# Designing a minibinder against a bacterial PaaI family thioesterase

Target, a bacterial PaaI family thioesterase: MSDQTQTRPALVPLDTVRKISGLALLQGMMAGDYPPPPMAETLDFHLHSVAHGRVVFQGRLAGRFYNPLGTVHGGYSATLLDSAMACAVHSTLAPGEIYTTMEFKVQLVRALTEELGSVLATGSVLHRGRRSATAEANLTSEDGKLFAHGTTTCMIMPITQ

Starting minibinder: SEYERQSAASRARIAELYPRLSPEDQQSFRRKYAALSIVAGDNPELIASMYKFMVELAEDELQ

All structures and binding effects described here are computed predictions, and none has been measured.

## Helix 3 and the target's C-terminal stretch

Trial 1. What does the charge reversal E59K in binder helix 3 do?

Prediction: Binding is essentially unchanged in the model. Neither Glu59 nor Lys59 keeps a steady contact with the target. The neighboring binder residue Asp60 gains a salt bridge to target Arg130 without evident benefit, and the starting design remains the parent sequence.

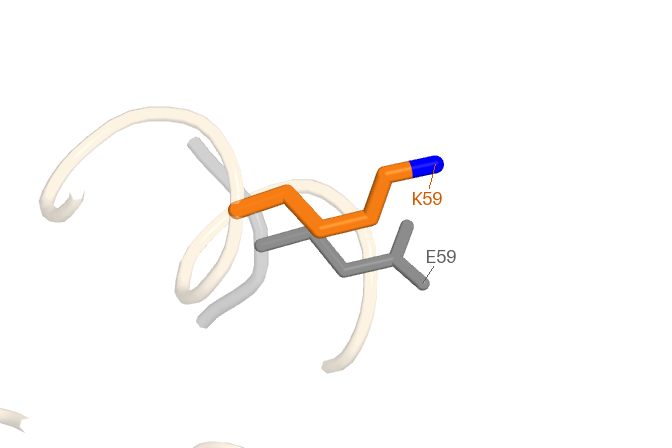
Close-up of E59K, with the old side chain gray and the new one orange; target residues, blue in close-ups, are too distant to appear here. Here and below, any dashes link polar atoms that lie close in one sampled model; a bond that most other predictions lack is treated as absent in the text.

Trial 2. What happens when F53Q replaces an aromatic ring in helix 3 with an amide?

Prediction: The variant is predicted to bind far better. Binder Phe53 lies against target Arg131, Met155, Met157 and Pro158. Gln53 still touches Arg131 and Met157, and adds hydrogen bonds to Arg131 and the backbone of target Ile156. The site probably favors an amide because it can satisfy a polar backbone group that a phenyl ring can only cover.

Elsewhere, binder Arg31 gains a salt bridge to target Glu103, and binder Glu45 a hydrogen bond to target Thr160. Binder Leu46 trades target Leu14 for Ile98, while binder Ser49 leaves target Ile159 and the Thr160 backbone. F53Q joins the parent sequence.

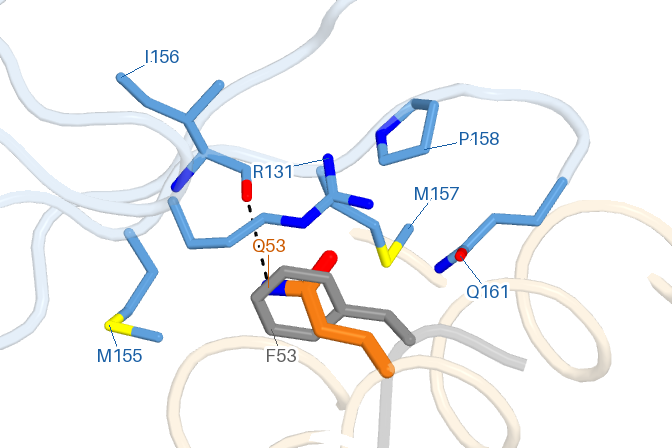
F53Q with target Arg131, Met155, Ile156, Met157 and Pro158.

Trial 3. How does S49K, one helical turn away, affect the design?

Prediction: A large predicted loss follows. Binder Ser49 touches target Met157 and hydrogen-bonds to the Pro158 backbone, while its own backbone bonds to target Gln161. A long lysine may not fit so close to the target chain, but the variant cannot be placed reliably enough to tell. Ser49 stays.

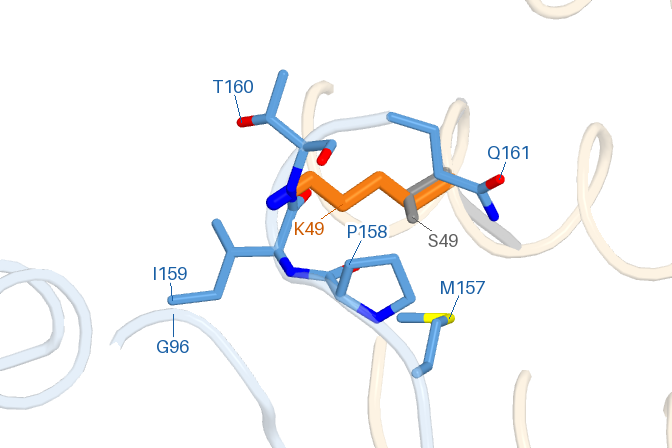
S49K laid onto the parent's pose, with target Gly96 and Met157 through Gln161.

## Charged and polar positions around the interface

Trial 4. What comes of pairing R31A in helix 2 with K52Y in helix 3?

Prediction: Predicted binding is greatly reduced. In the parent sequence, Arg31 pairs with target Glu103 and Lys52 rests against target Gln161. Alanine cannot form that salt bridge, but the variant's binding geometry is uncertain and neither substitution can be blamed alone. Both are dropped.

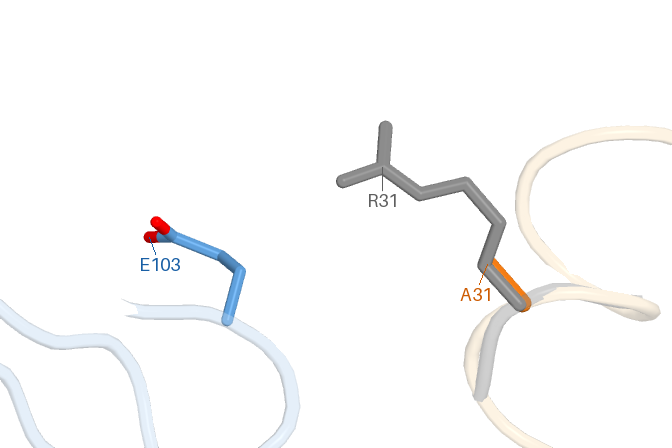
R31A with target Glu103.

Trial 5. How does the binder respond to N43G in its connecting loop together with E56R in helix 3?

Prediction: It is predicted to bind far worse. Binder Asn43 only grazes target Leu14, whereas binder Glu56 forms salt bridges with target Arg130 and Arg131. Arginine could repel those residues, and glycine could loosen the loop. No dependable complex emerges to separate these possibilities, and the parent sequence stands.

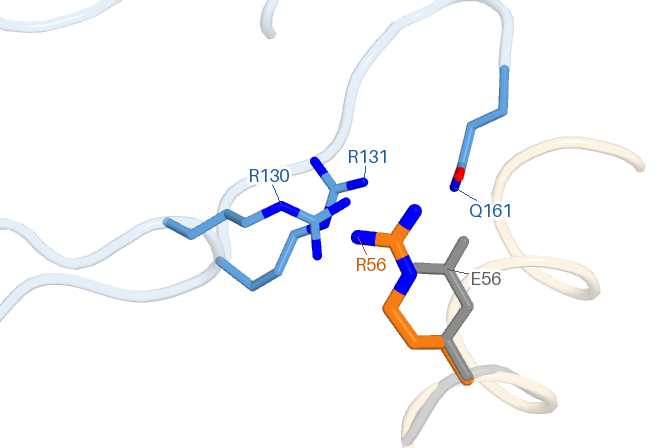
E56R laid onto the parent's pose, with target Arg130, Arg131 and Gln161.

## Helix 2 and the target's strands

Trial 6. What is the effect of L36M, an exchange of hydrophobic side chains in helix 2?

Prediction: The predicted loss is large. Binder Leu36 sits against target Met155 and Met157. Its branched shape may fit there better than a flexible methionine, although the variant has no trustworthy placement to show this. Leu36 is kept.

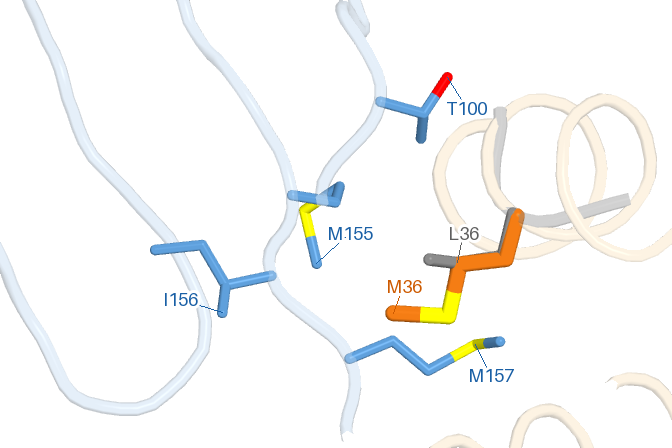
L36M with target Thr100, Met155, Ile156 and Met157.

Trial 7. What follows when K32L removes a charge from helix 2?

Prediction: Predicted binding is sharply reduced. Binder Lys32 leans on target Met155, a contact that might seem to suit leucine. The variant's position on the target is unresolved, so contacts do not explain the result. Lys32 stays.

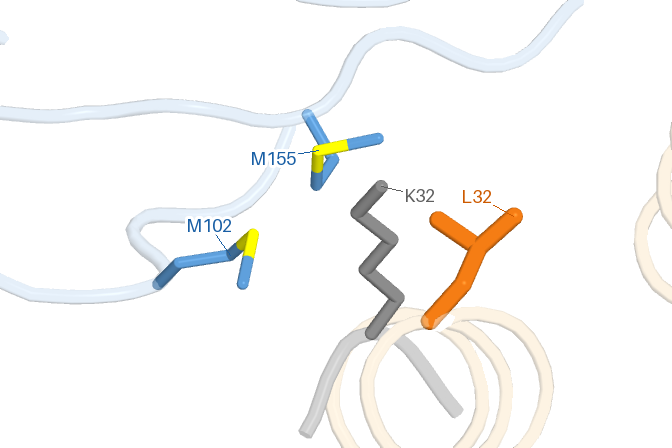
K32L with target Met102 and Met155.

Trial 8. How does the unbranched replacement K32M fare alongside K52H?

Prediction: This pair is predicted to bind far worse. It replaces the binder lysines that touch target Met155 and Gln161, respectively, and yields no reliable bound arrangement. The result fits a preference for Lys32, but His52 may contribute. Neither substitution is kept.

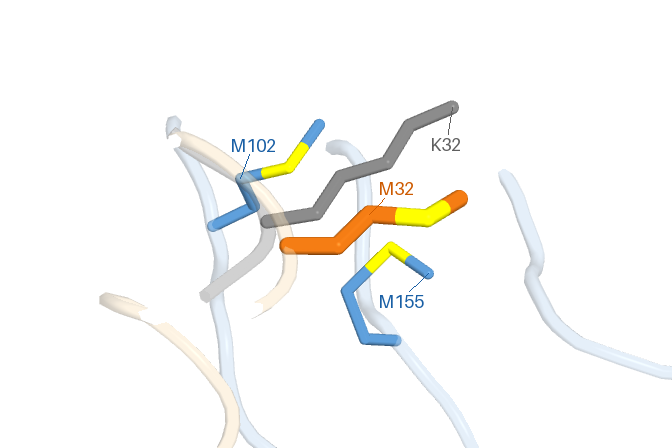
K32M with target Met102 and Met155.

Trial 9. What does V39L do by lengthening a side chain near the end of helix 2?

Prediction: Predicted binding is improved. Binder Val39 touches target Ile98 and Thr100. Leu39 keeps those contacts and also reaches target Tyr99 and Met157, suggesting that its extra carbon fills space over the strands that valine leaves open. V39L joins F53Q in the parent sequence.

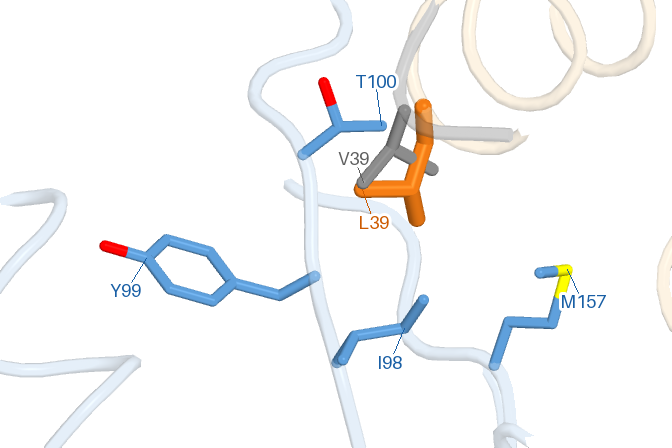
V39L with target Ile98, Tyr99, Thr100 and Met157.

## The center of the interface and its outskirts

Trial 10. Does it matter if Y51D puts an acid in place of a ring in helix 3?

Prediction: Predicted binding stays about level. Neither side chain has a lasting target contact. Binder Ser49 shifts from target Met157 to Thr160, and target Arg131 gains a salt bridge with binder Asp60 while losing its hydrogen bond with binder Gln53. These changes may be minor or may cancel. Tyr51 is retained.

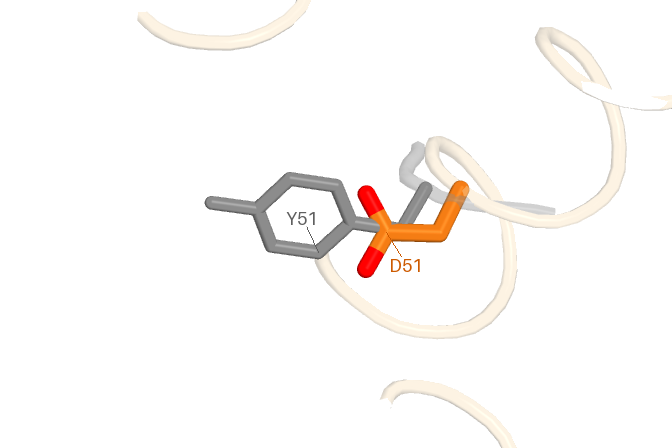
Y51D, with no target residue near enough to draw.

Trial 11. What results from combining S49N and Q53F in helix 3?

Prediction: The combination brings a large predicted loss. Binder Asn49 contacts target Ile159 and hydrogen-bonds to Thr160, replacing serine's links to Met157, Pro158 and Gln161. Binder Phe53 adds contact with target Met155 and Pro158 but lacks glutamine's hydrogen bonds to Arg131 and Ile156.

Binder Leu36 also loses target Met155, and binder Leu39 loses target Tyr99 and Met157. New contacts, including binder Leu57 and Asp60 with target Arg131, apparently do not compensate. The pair is dropped.

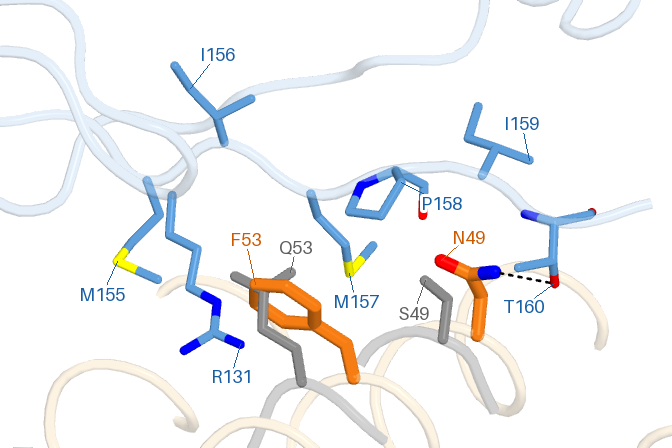
S49N and Q53F with target Arg131 and Met155 through Thr160.

Trial 12. How does adding a negative charge to helix 2 with Q27E play out?

Prediction: There is no clear predicted change. Neither Gln27 nor Glu27 steadily engages the target, which probably explains why the charge matters little. The parent sequence keeps Gln27.

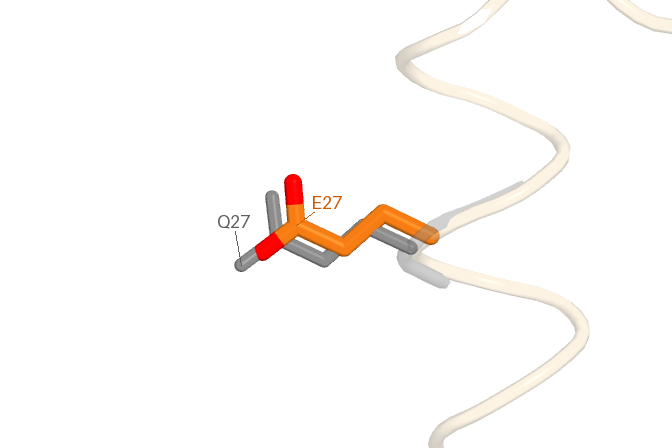
Q27E, with no target residue close enough to show.

Trial 13. What happens when K32R, which preserves a positive charge, accompanies Q53F?

Prediction: The design is predicted to bind far worse. Binder Arg32 keeps lysine's contact with target Met155 and adds Met102. Binder Phe53 gives up the hydrogen bonds to target Arg131 and Ile156, and binder Leu39 again parts from target Tyr99 and Met157. The resemblance to trial 11 points toward Phe53, without isolating it. Neither substitution is carried forward.

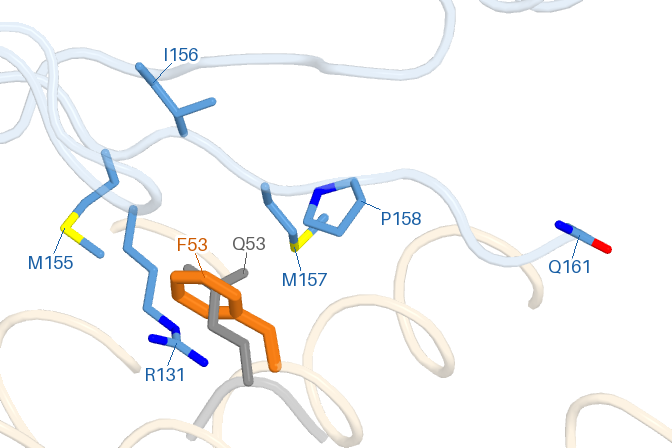
Q53F with target Arg131, Met155, Ile156 and Met157.

Trial 14. What about L39M with Q53Y, whose ring carries a hydroxyl group?

Prediction: Predicted binding is much reduced. Binder Met39 keeps leucine's contacts except target Tyr99. Binder Tyr53 hydrogen-bonds to the backbone of target Arg131 but not to that of Ile156. Binder Ala35 and Leu46 lose target Met102 and Ile98, respectively. A hydrogen bond to a different partner may be a poor replacement, although Met39 could share responsibility. The parent sequence stands.

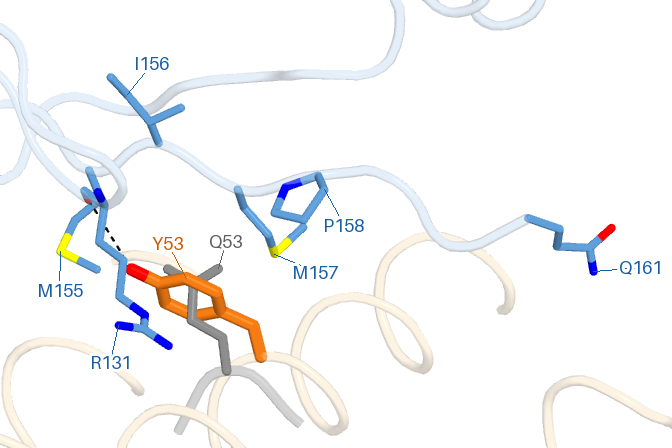
Q53Y with target Arg131, Met155, Ile156 and Met157.

## The target's arginine loop and nearby methionines

Trial 15. What do I38Q in helix 2 and D60E in helix 3 do together?

Prediction: They give a predicted gain. Binder position 38 has no steady target contact before or after. Asp60 has none either, but the longer Glu60 forms a salt bridge with target Arg131, which binder Leu57 now touches too. Glutamate's reach is a plausible cause, though neither substitution is tested alone.

Binder Ser49 loses contact with target Met157, and binder Gln53 loses its hydrogen bond to target Arg131, suggesting, as in trial 10, that these are dispensable. Both substitutions enter the parent sequence.

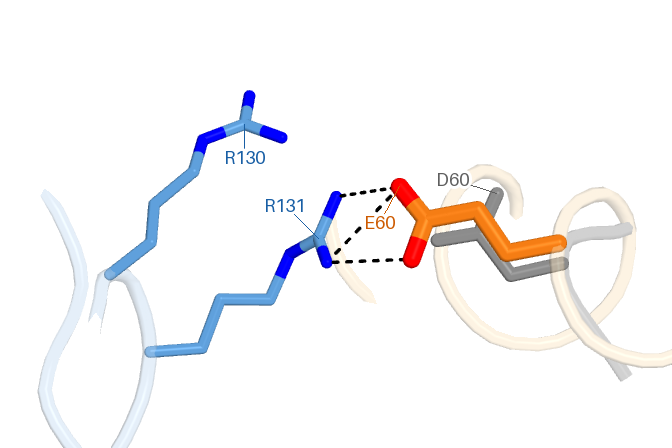
D60E with target Arg130 and Arg131.

Trial 16. How does an aromatic ring fare in helix 2 with K32Y?

Prediction: The variant is predicted to bind far worse. Binder Tyr32 touches target Met102 as well as lysine's partner, Met155. Across the interface, however, binder Glu45 loses its hydrogen bond to target Thr160, and binder Ser49 and Lys52 lose their links to target Gln161. The ring may shift the binder at the expense of its hold on the target's tail. Lys32 remains.

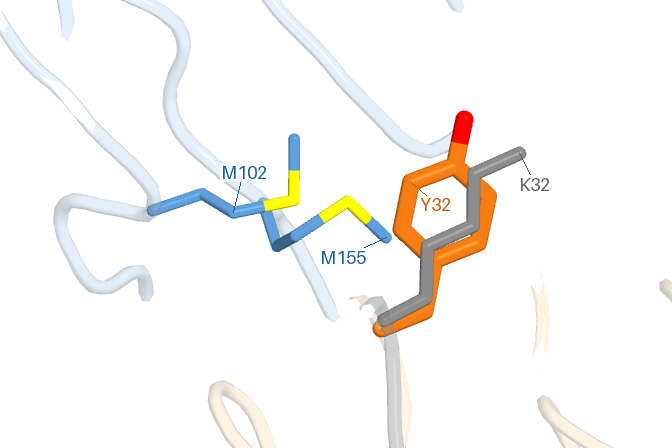
K32Y with target Met102 and Met155.

Trial 17. What does Q53F do on its own?

Prediction: It causes a large predicted loss. Binder Phe53 keeps contact with target Arg131 and Met157 and adds Met155, but forfeits the hydrogen bond to the Ile156 backbone. Binder Leu36, Leu39 and Glu45 lose their links to target Met155, Met157 and Thr160, respectively, while binder Lys32, Leu46 and Ser49 pick up other contacts. Phe53 alone could therefore account for trials 11 and 13, leaving the effects of S49N and K32R unknown. Gln53 stays.

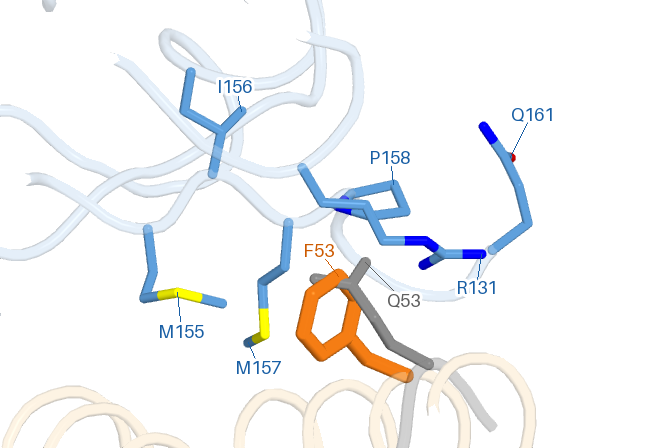
Q53F with target Arg131, Met155, Ile156, Met157 and Pro158.

## The whole interface

The best design comes from trial 15 and carries I38Q, V39L, F53Q and D60E. It is predicted to bind far better than the starting design, and its interface is modelled with confidence.

Final minibinder: SEYERQSAASRARIAELYPRLSPEDQQSFRRKYAALSQLAGDNPELIASMYKQMVELAEEELQ

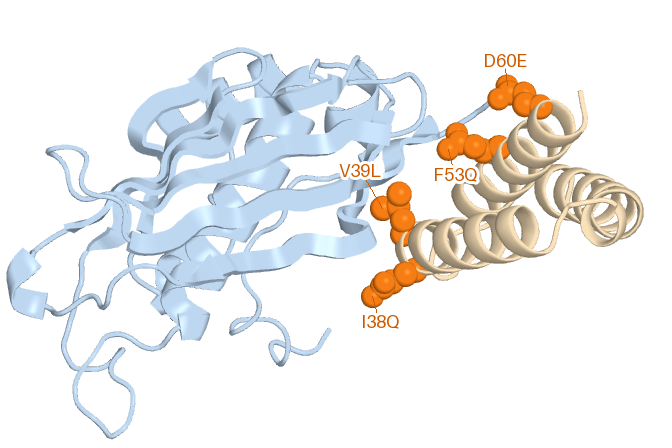
The final complex, with the target pale blue, the binder pale orange and side chains that differ from the start as orange spheres.

The predictions most clearly favor glutamine at binder position 53, where it hydrogen-bonds to the backbone of target Ile156. Nearby, they favor aliphatic side chains over the target's strands: binder Leu36 against target Met155 and Met157, and binder Leu39 against target Ile98, Tyr99, Thr100 and Met157. Binder Ala35, Leu46 and Met50 complete this patch but are not varied. At binder position 32, beside target Met155, lysine is preferred.

Along the target's tail, the favored design keeps a small polar Ser49, with Glu45 and Lys52 on either side. Its acids face target arginines: Glu45 pairs with Arg18, Glu56 with Arg130 and Arg131, and Glu60 with Arg131. The evidence for binder positions 52, 56 and 60 comes from paired substitutions, and Glu45 is untested. Positions 27, 51 and 59 tolerate the charge changes tried.

The predictions argue against an aromatic ring at binder position 53, lysine at 49, methionine at 36, leucine or tyrosine at 32 and, less certainly, arginine at 56. They favor added bulk where it extends packing while preserving the rest of the interface, as Leu39 does.